# Nanobody design against a bacterial cupin type-2 domain-containing protein

Target sequence: MDKYLITREEIDTLTGISKTHFLNDNAKRSNKSLGDLTGLTGFGFHIIEVEPGRESSEFHKHYHEDECVYVLEGEATAKIGAHSYSIKAGDFIGYRAGGQAHSIENTGDTTLKCIVVGQRLDHDVGDYPNLQKRIYRQQGLPWNLVDIAAISEPKAGKKV

Starting nanobody (both chains numbered sequentially): QVQLQESGGGLVQPGGSLRLSCAASGSSISDYIMGWYRQAPGKQREQVATIGPLGHTRYADSVKGRFTISRDNAKNTVYLQMNSLKPEDTAVYYCNARLDSSPDWPDESWGQGTQVTVSS

All structures and binding outcomes here were computed, not measured.

## 1. W105D

Next to the starting design, the first incumbent, the W105D variant was predicted to bind about equally well. In CDR3, W105 had only grazed target W143, whereas aspartate formed a salt bridge with target K19 and rested against H21. Binder D100 also gained contacts with target R120. These additions brought no clear benefit, and W105 stayed.

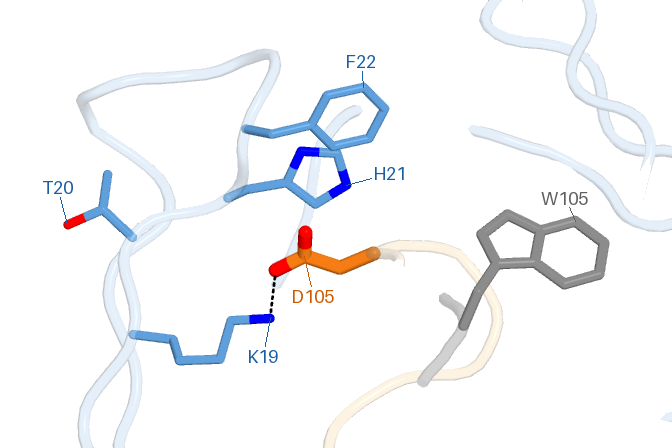
W105D near target K19 and H21, with the old binder overlaid on the new pose (old side chain gray, new orange, target residues blue). Throughout, dashed lines are the polar contacts of just the one model drawn; some don't hold up in repeat predictions, and the text doesn't count them.

## 2. L54I

Of the two, the incumbent and the L54I variant, the better predicted binder was the incumbent. L54 in CDR2 lay against target K3 and L37, and the variant could not be placed reliably. Isoleucine is similarly hydrophobic but branches nearer the backbone, which may have spoiled the fit.

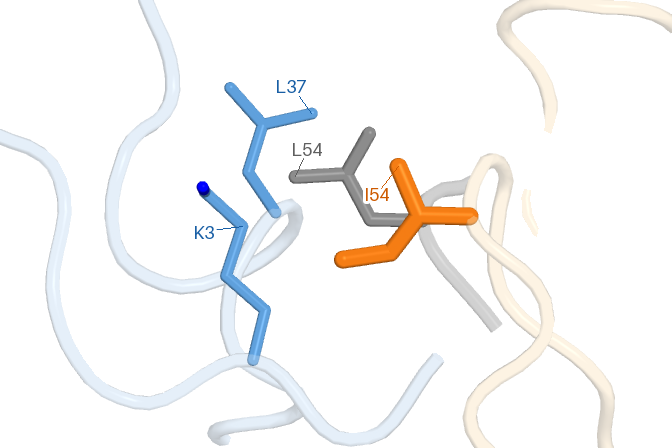
L54I with target K3 and L37.

## 3. H56D

For H56D, the predicted binding verdict was unfavorable. The CDR2 histidine had touched target D2, T38 and G39 and hydrogen-bonded to the backbone of K3. The variant's binding mode was uncertain, but losing the ring and putting a negative charge near D2 were plausible costs.

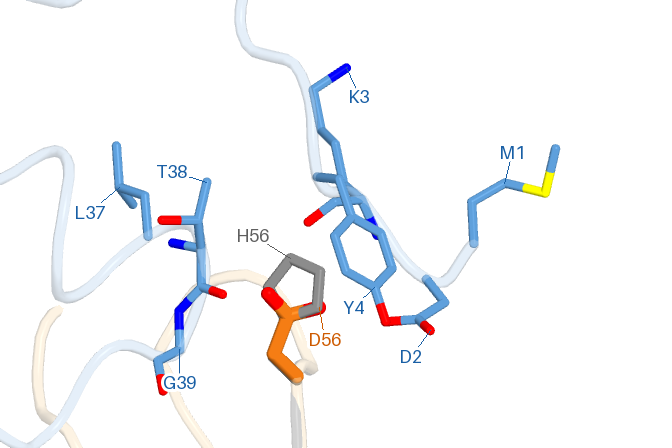
H56D overlaid on the earlier pose, with target D2, K3, T38 and G39.

## 4. D31W

The D31W variant was a keeper, predicted to bind better. In CDR1, aspartate had contacted only target I17. Tryptophan spread across L14, G16, I17, K32, S33 and L37 and hydrogen-bonded to the backbone of T15. This largely nonpolar patch probably suited a broad ring better than a small charge. The pose also shifted, bringing binder P53 against target D36 and D100 against target R120.

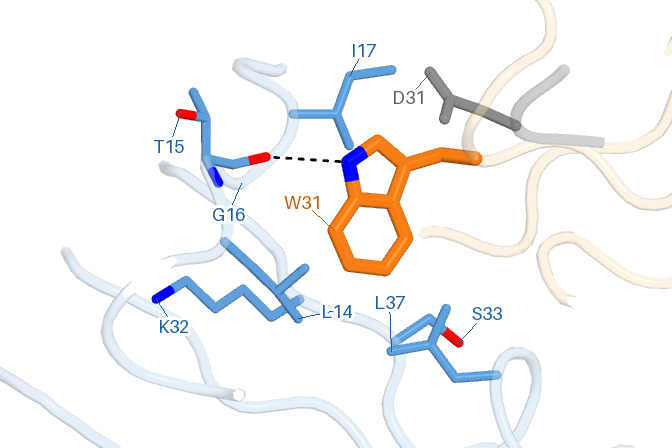
D31W with target L14, T15, G16, I17, K32, S33 and L37.

## 5. S101K

Given S101K, binding was expected to diminish. The CDR3 serine had sat against target K19, with a backbone hydrogen bond to R29. Lysine put a positive charge close to K19, so repulsion was a likely cause. Binder W105 also traded target I135 and W143 for K19, H21 and R29. Serine was retained.

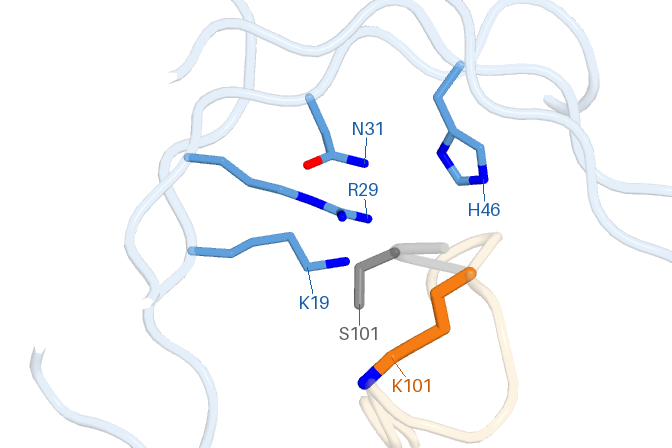
S101K with target K19, R29, N31 and H46.

## 6. I33Y

Beside the incumbent, the I33Y variant was predicted to bind worse. I33 in CDR1 rested on target D36, and no dependable pose emerged with tyrosine. The larger ring may not have fitted there.

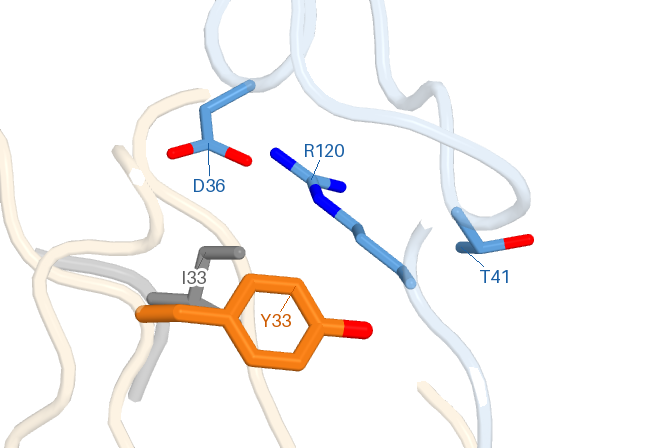
I33Y with target D36, T41 and R120.

## 7. L99P

Between the incumbent and the L99P variant, the incumbent was the better predicted binder by far. L99 in CDR3 had leaned on target I17 and K19, while the variant had no trustworthy placement. Proline shortens the side chain, restricts the backbone and removes its amide hydrogen, so it may have distorted the loop as well as losing packing.

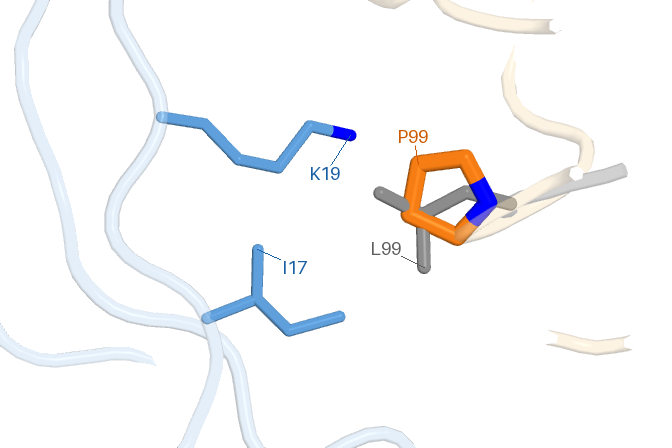
L99P with target I17 and K19.

## 8. D100T

Looking at D100T, the computed verdict on binding was unfavorable. The CDR3 aspartate had contacted target H46 and formed a salt bridge with R120, despite lying near negatively charged D36. Threonine hydrogen-bonded to D36 and still touched R120, but could not form the bridge. The pose shifted, placing binder D104 near the like charge of target E67 and costing P103 and W105 contacts. Either the lost bridge or the rearrangement could have been responsible.

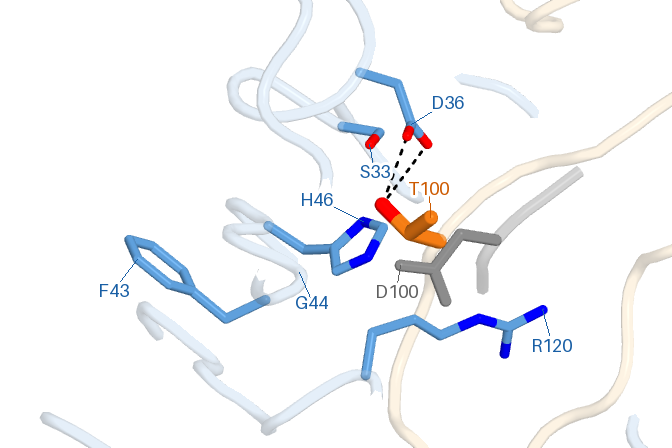
D100T with target D36, H46 and R120.

## 9. I33V, D100W and P103F

The variant combining I33V, D100W and P103F was predicted to bind better and became the incumbent. In CDR1, valine preserved the contact with target D36. In CDR3, W100 lay against target D36 and R120 without the salt bridge, while F103 kept proline's contact with R29 and exchanged V116 for S56 and S57. Binder D104 gained a hydrogen bond to target H60, and binder E108 reached target W143. No single mutation could be credited, since all three arrived together.

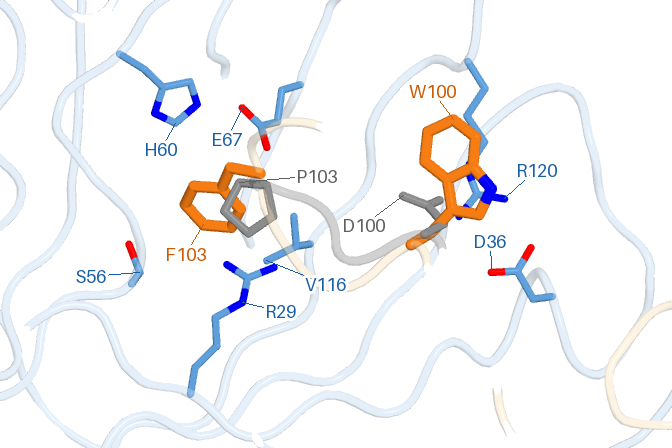
P103F and D100W with target R29, D36, S56, H60, V116 and R120.

## 10. R58K

With R58K, binding was expected to be essentially unaltered. The CDR2 arginine had hydrogen-bonded to the backbone of target G39 and contacted T41, whereas lysine merely brushed T41. Those contacts apparently contributed little, at least with the positive charge preserved. Arginine stayed.

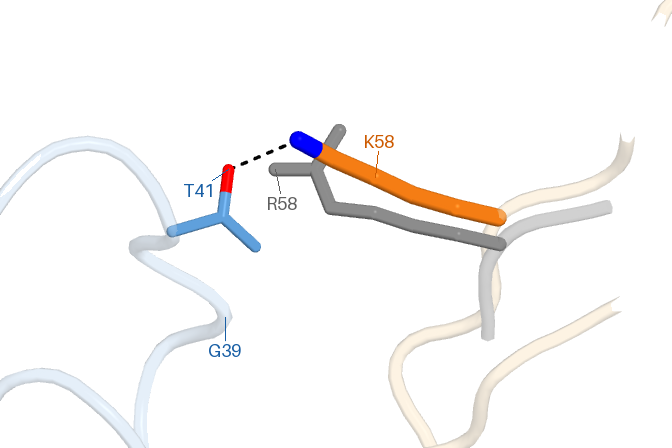
R58K with target G39 and T41.

## 11. P53S

Next to the incumbent, the P53S variant was predicted to bind far worse. The CDR2 proline had fitted against target D36 and L37, and serine kept only L37. That small change in contacts hardly explained so large a drop; proline's rigid ring may also have held the loop in shape.

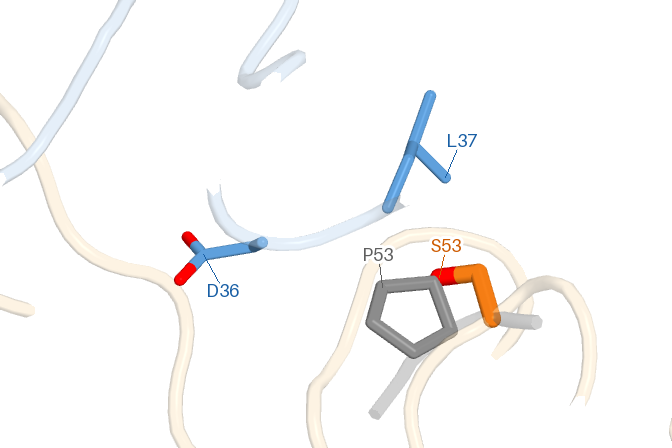
P53S with target D36 and L37.

## 12. G52A

Of the incumbent and the G52A variant, the better predicted binder was the variant, which was carried forward. Glycine in CDR2 had skimmed target D36, and alanine only lightly touched D36, L37 and G39. Nearby, however, binder L54 gained packing against target I6 and a backbone-to-backbone hydrogen bond with L37. The added methyl group may have settled the loop, outweighing the contacts that binder R58, D104 and E108 lost with target T41, Y128 and W143, respectively.

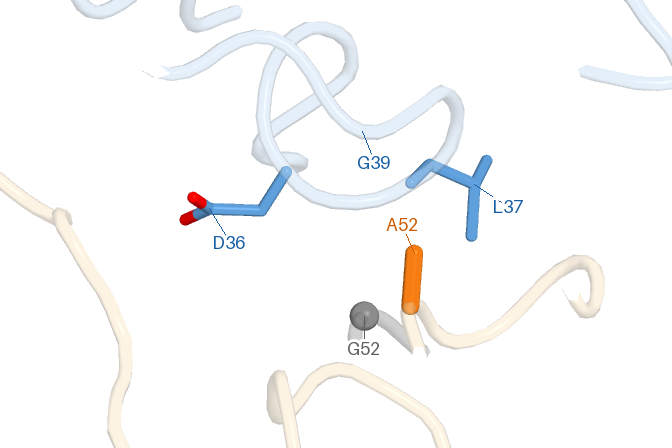
G52A with target D36, L37 and G39.

## 13. P53H

For P53H, the predicted verdict was strongly unfavorable. Proline had nestled against target D36 and L37, and the histidine variant yielded no reliable complex. With both a small and a large replacement faring badly, proline's particular shape and backbone constraint seemed more important than size alone.

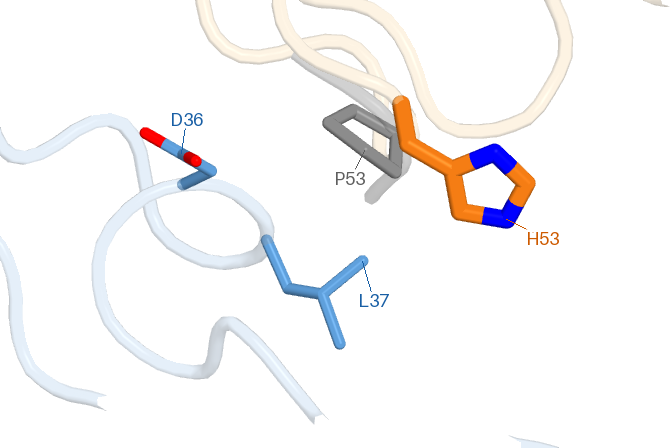
P53H with target D36 and L37.

## 14. W105G

The W105G variant was kept, with better predicted binding. By then the CDR3 tryptophan had no consistent target contact, and glycine only grazed target F22 and W143. The pose shifted: binder F103 reached target D124 and V125, and binder L54 gained a backbone-to-backbone hydrogen bond with K3, although binder D107 lost its salt bridge to K19. Aspartate here had been neutral in an earlier background, so glycine's flexibility may have mattered beyond the removal of bulk.

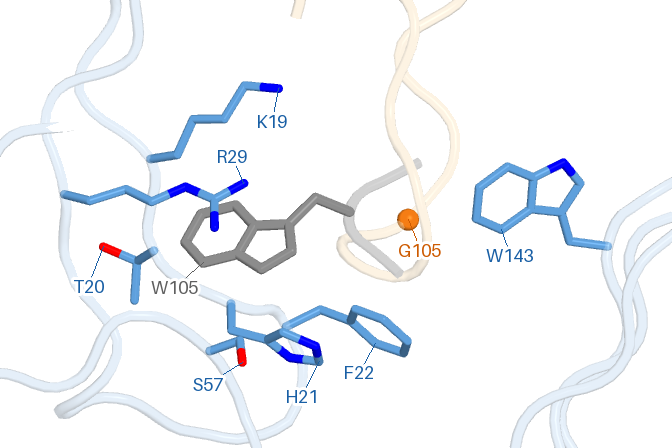
W105G with target K19, H21, F22 and W143.

## 15. W100D

Given W100D, binding was expected to improve, and the variant became the incumbent. The CDR3 tryptophan had lain against target R120 and R137. Aspartate kept the backbone hydrogen bond to D36, restored the R120 salt bridge and hydrogen-bonded to H46. Binder S101 added a backbone hydrogen bond to R120, while binder W31 and L99 lost contact with G16 and D36, respectively. This reversion suggested that candidate 9 had owed its gain to I33V, P103F or both, although the background had since changed.

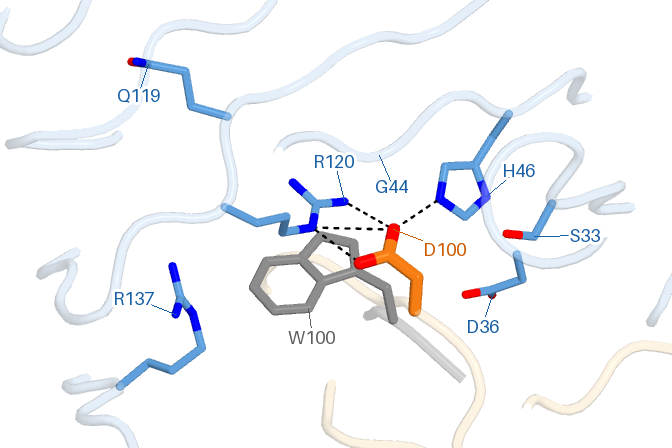
W100D with target D36, H46, R120 and R137.

## 16. S30D

Compared with the incumbent, the S30D variant was predicted to bind about as well. Both serine and aspartate at this CDR1 position made only glancing contact with target L37, probably leaving the new charge little to act on. Serine remained.

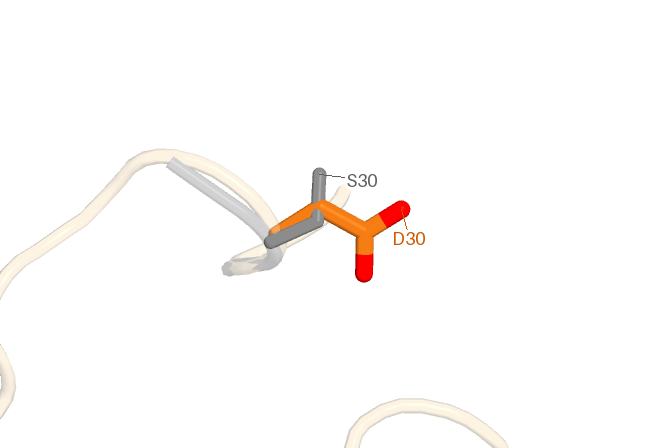
Close-up of S30D, with no target residue near enough to be drawn.

## The final design

Candidate 15 was the best overall, carrying D31W, I33V, G52A, P103F and W105G. Its interface was modelled with confidence, and its predicted binding was far better than that of the starting design.

Final nanobody: QVQLQESGGGLVQPGGSLRLSCAASGSSISWYVMGWYRQAPGKQREQVATIAPLGHTRYADSVKGRFTISRDNAKNTVYLQMNSLKPEDTAVYYCNARLDSSFDGPDESWGQGTQVTVSS

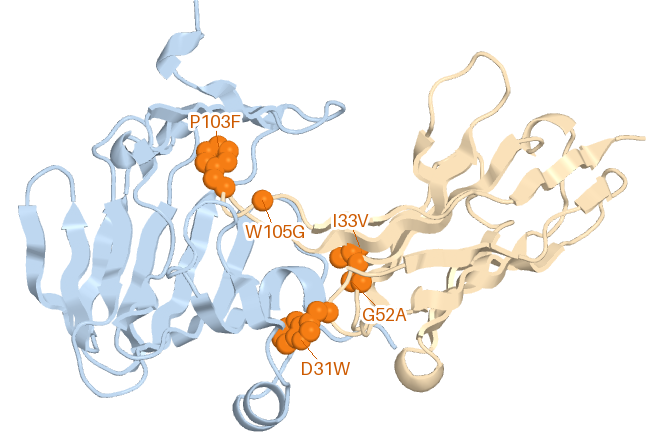
The final complex, with the target pale blue, the binder pale orange and side chains that differ from the start as orange spheres.

## What the predictions favored

In CDR1, the predictions favored a large aromatic at binder position 31, covering target L14, I17, L34 and L37 and hydrogen-bonding to the T15 backbone. Position 33, against target D36, accepted isoleucine or valine but not tyrosine.

In CDR2, they favored alanine at 52, proline at 53 against target D36 and L37, and leucine at 54, which packed among target K3, I6 and L37 and made backbone hydrogen bonds to K3 and L37. Histidine was preferred to aspartate at 56, near target D2.

In CDR3, they favored leucine at 99 against target I17, aspartate at 100 to engage target H46 and R120, and glycine at 105. In the final model, binder F103 lay against target H62, D124, V125, G126 and I135, D104 formed salt bridges with target K19 and R29, and P106 rested on target W143, though none of these three positions was tested alone.

The costliest predicted changes were replacing P53 and introducing proline at 99. Isoleucine at 54, threonine at 100 and a positive charge at 101, beside target K19, were also disfavored, while the substitutions tried at 30 and 58 made little difference.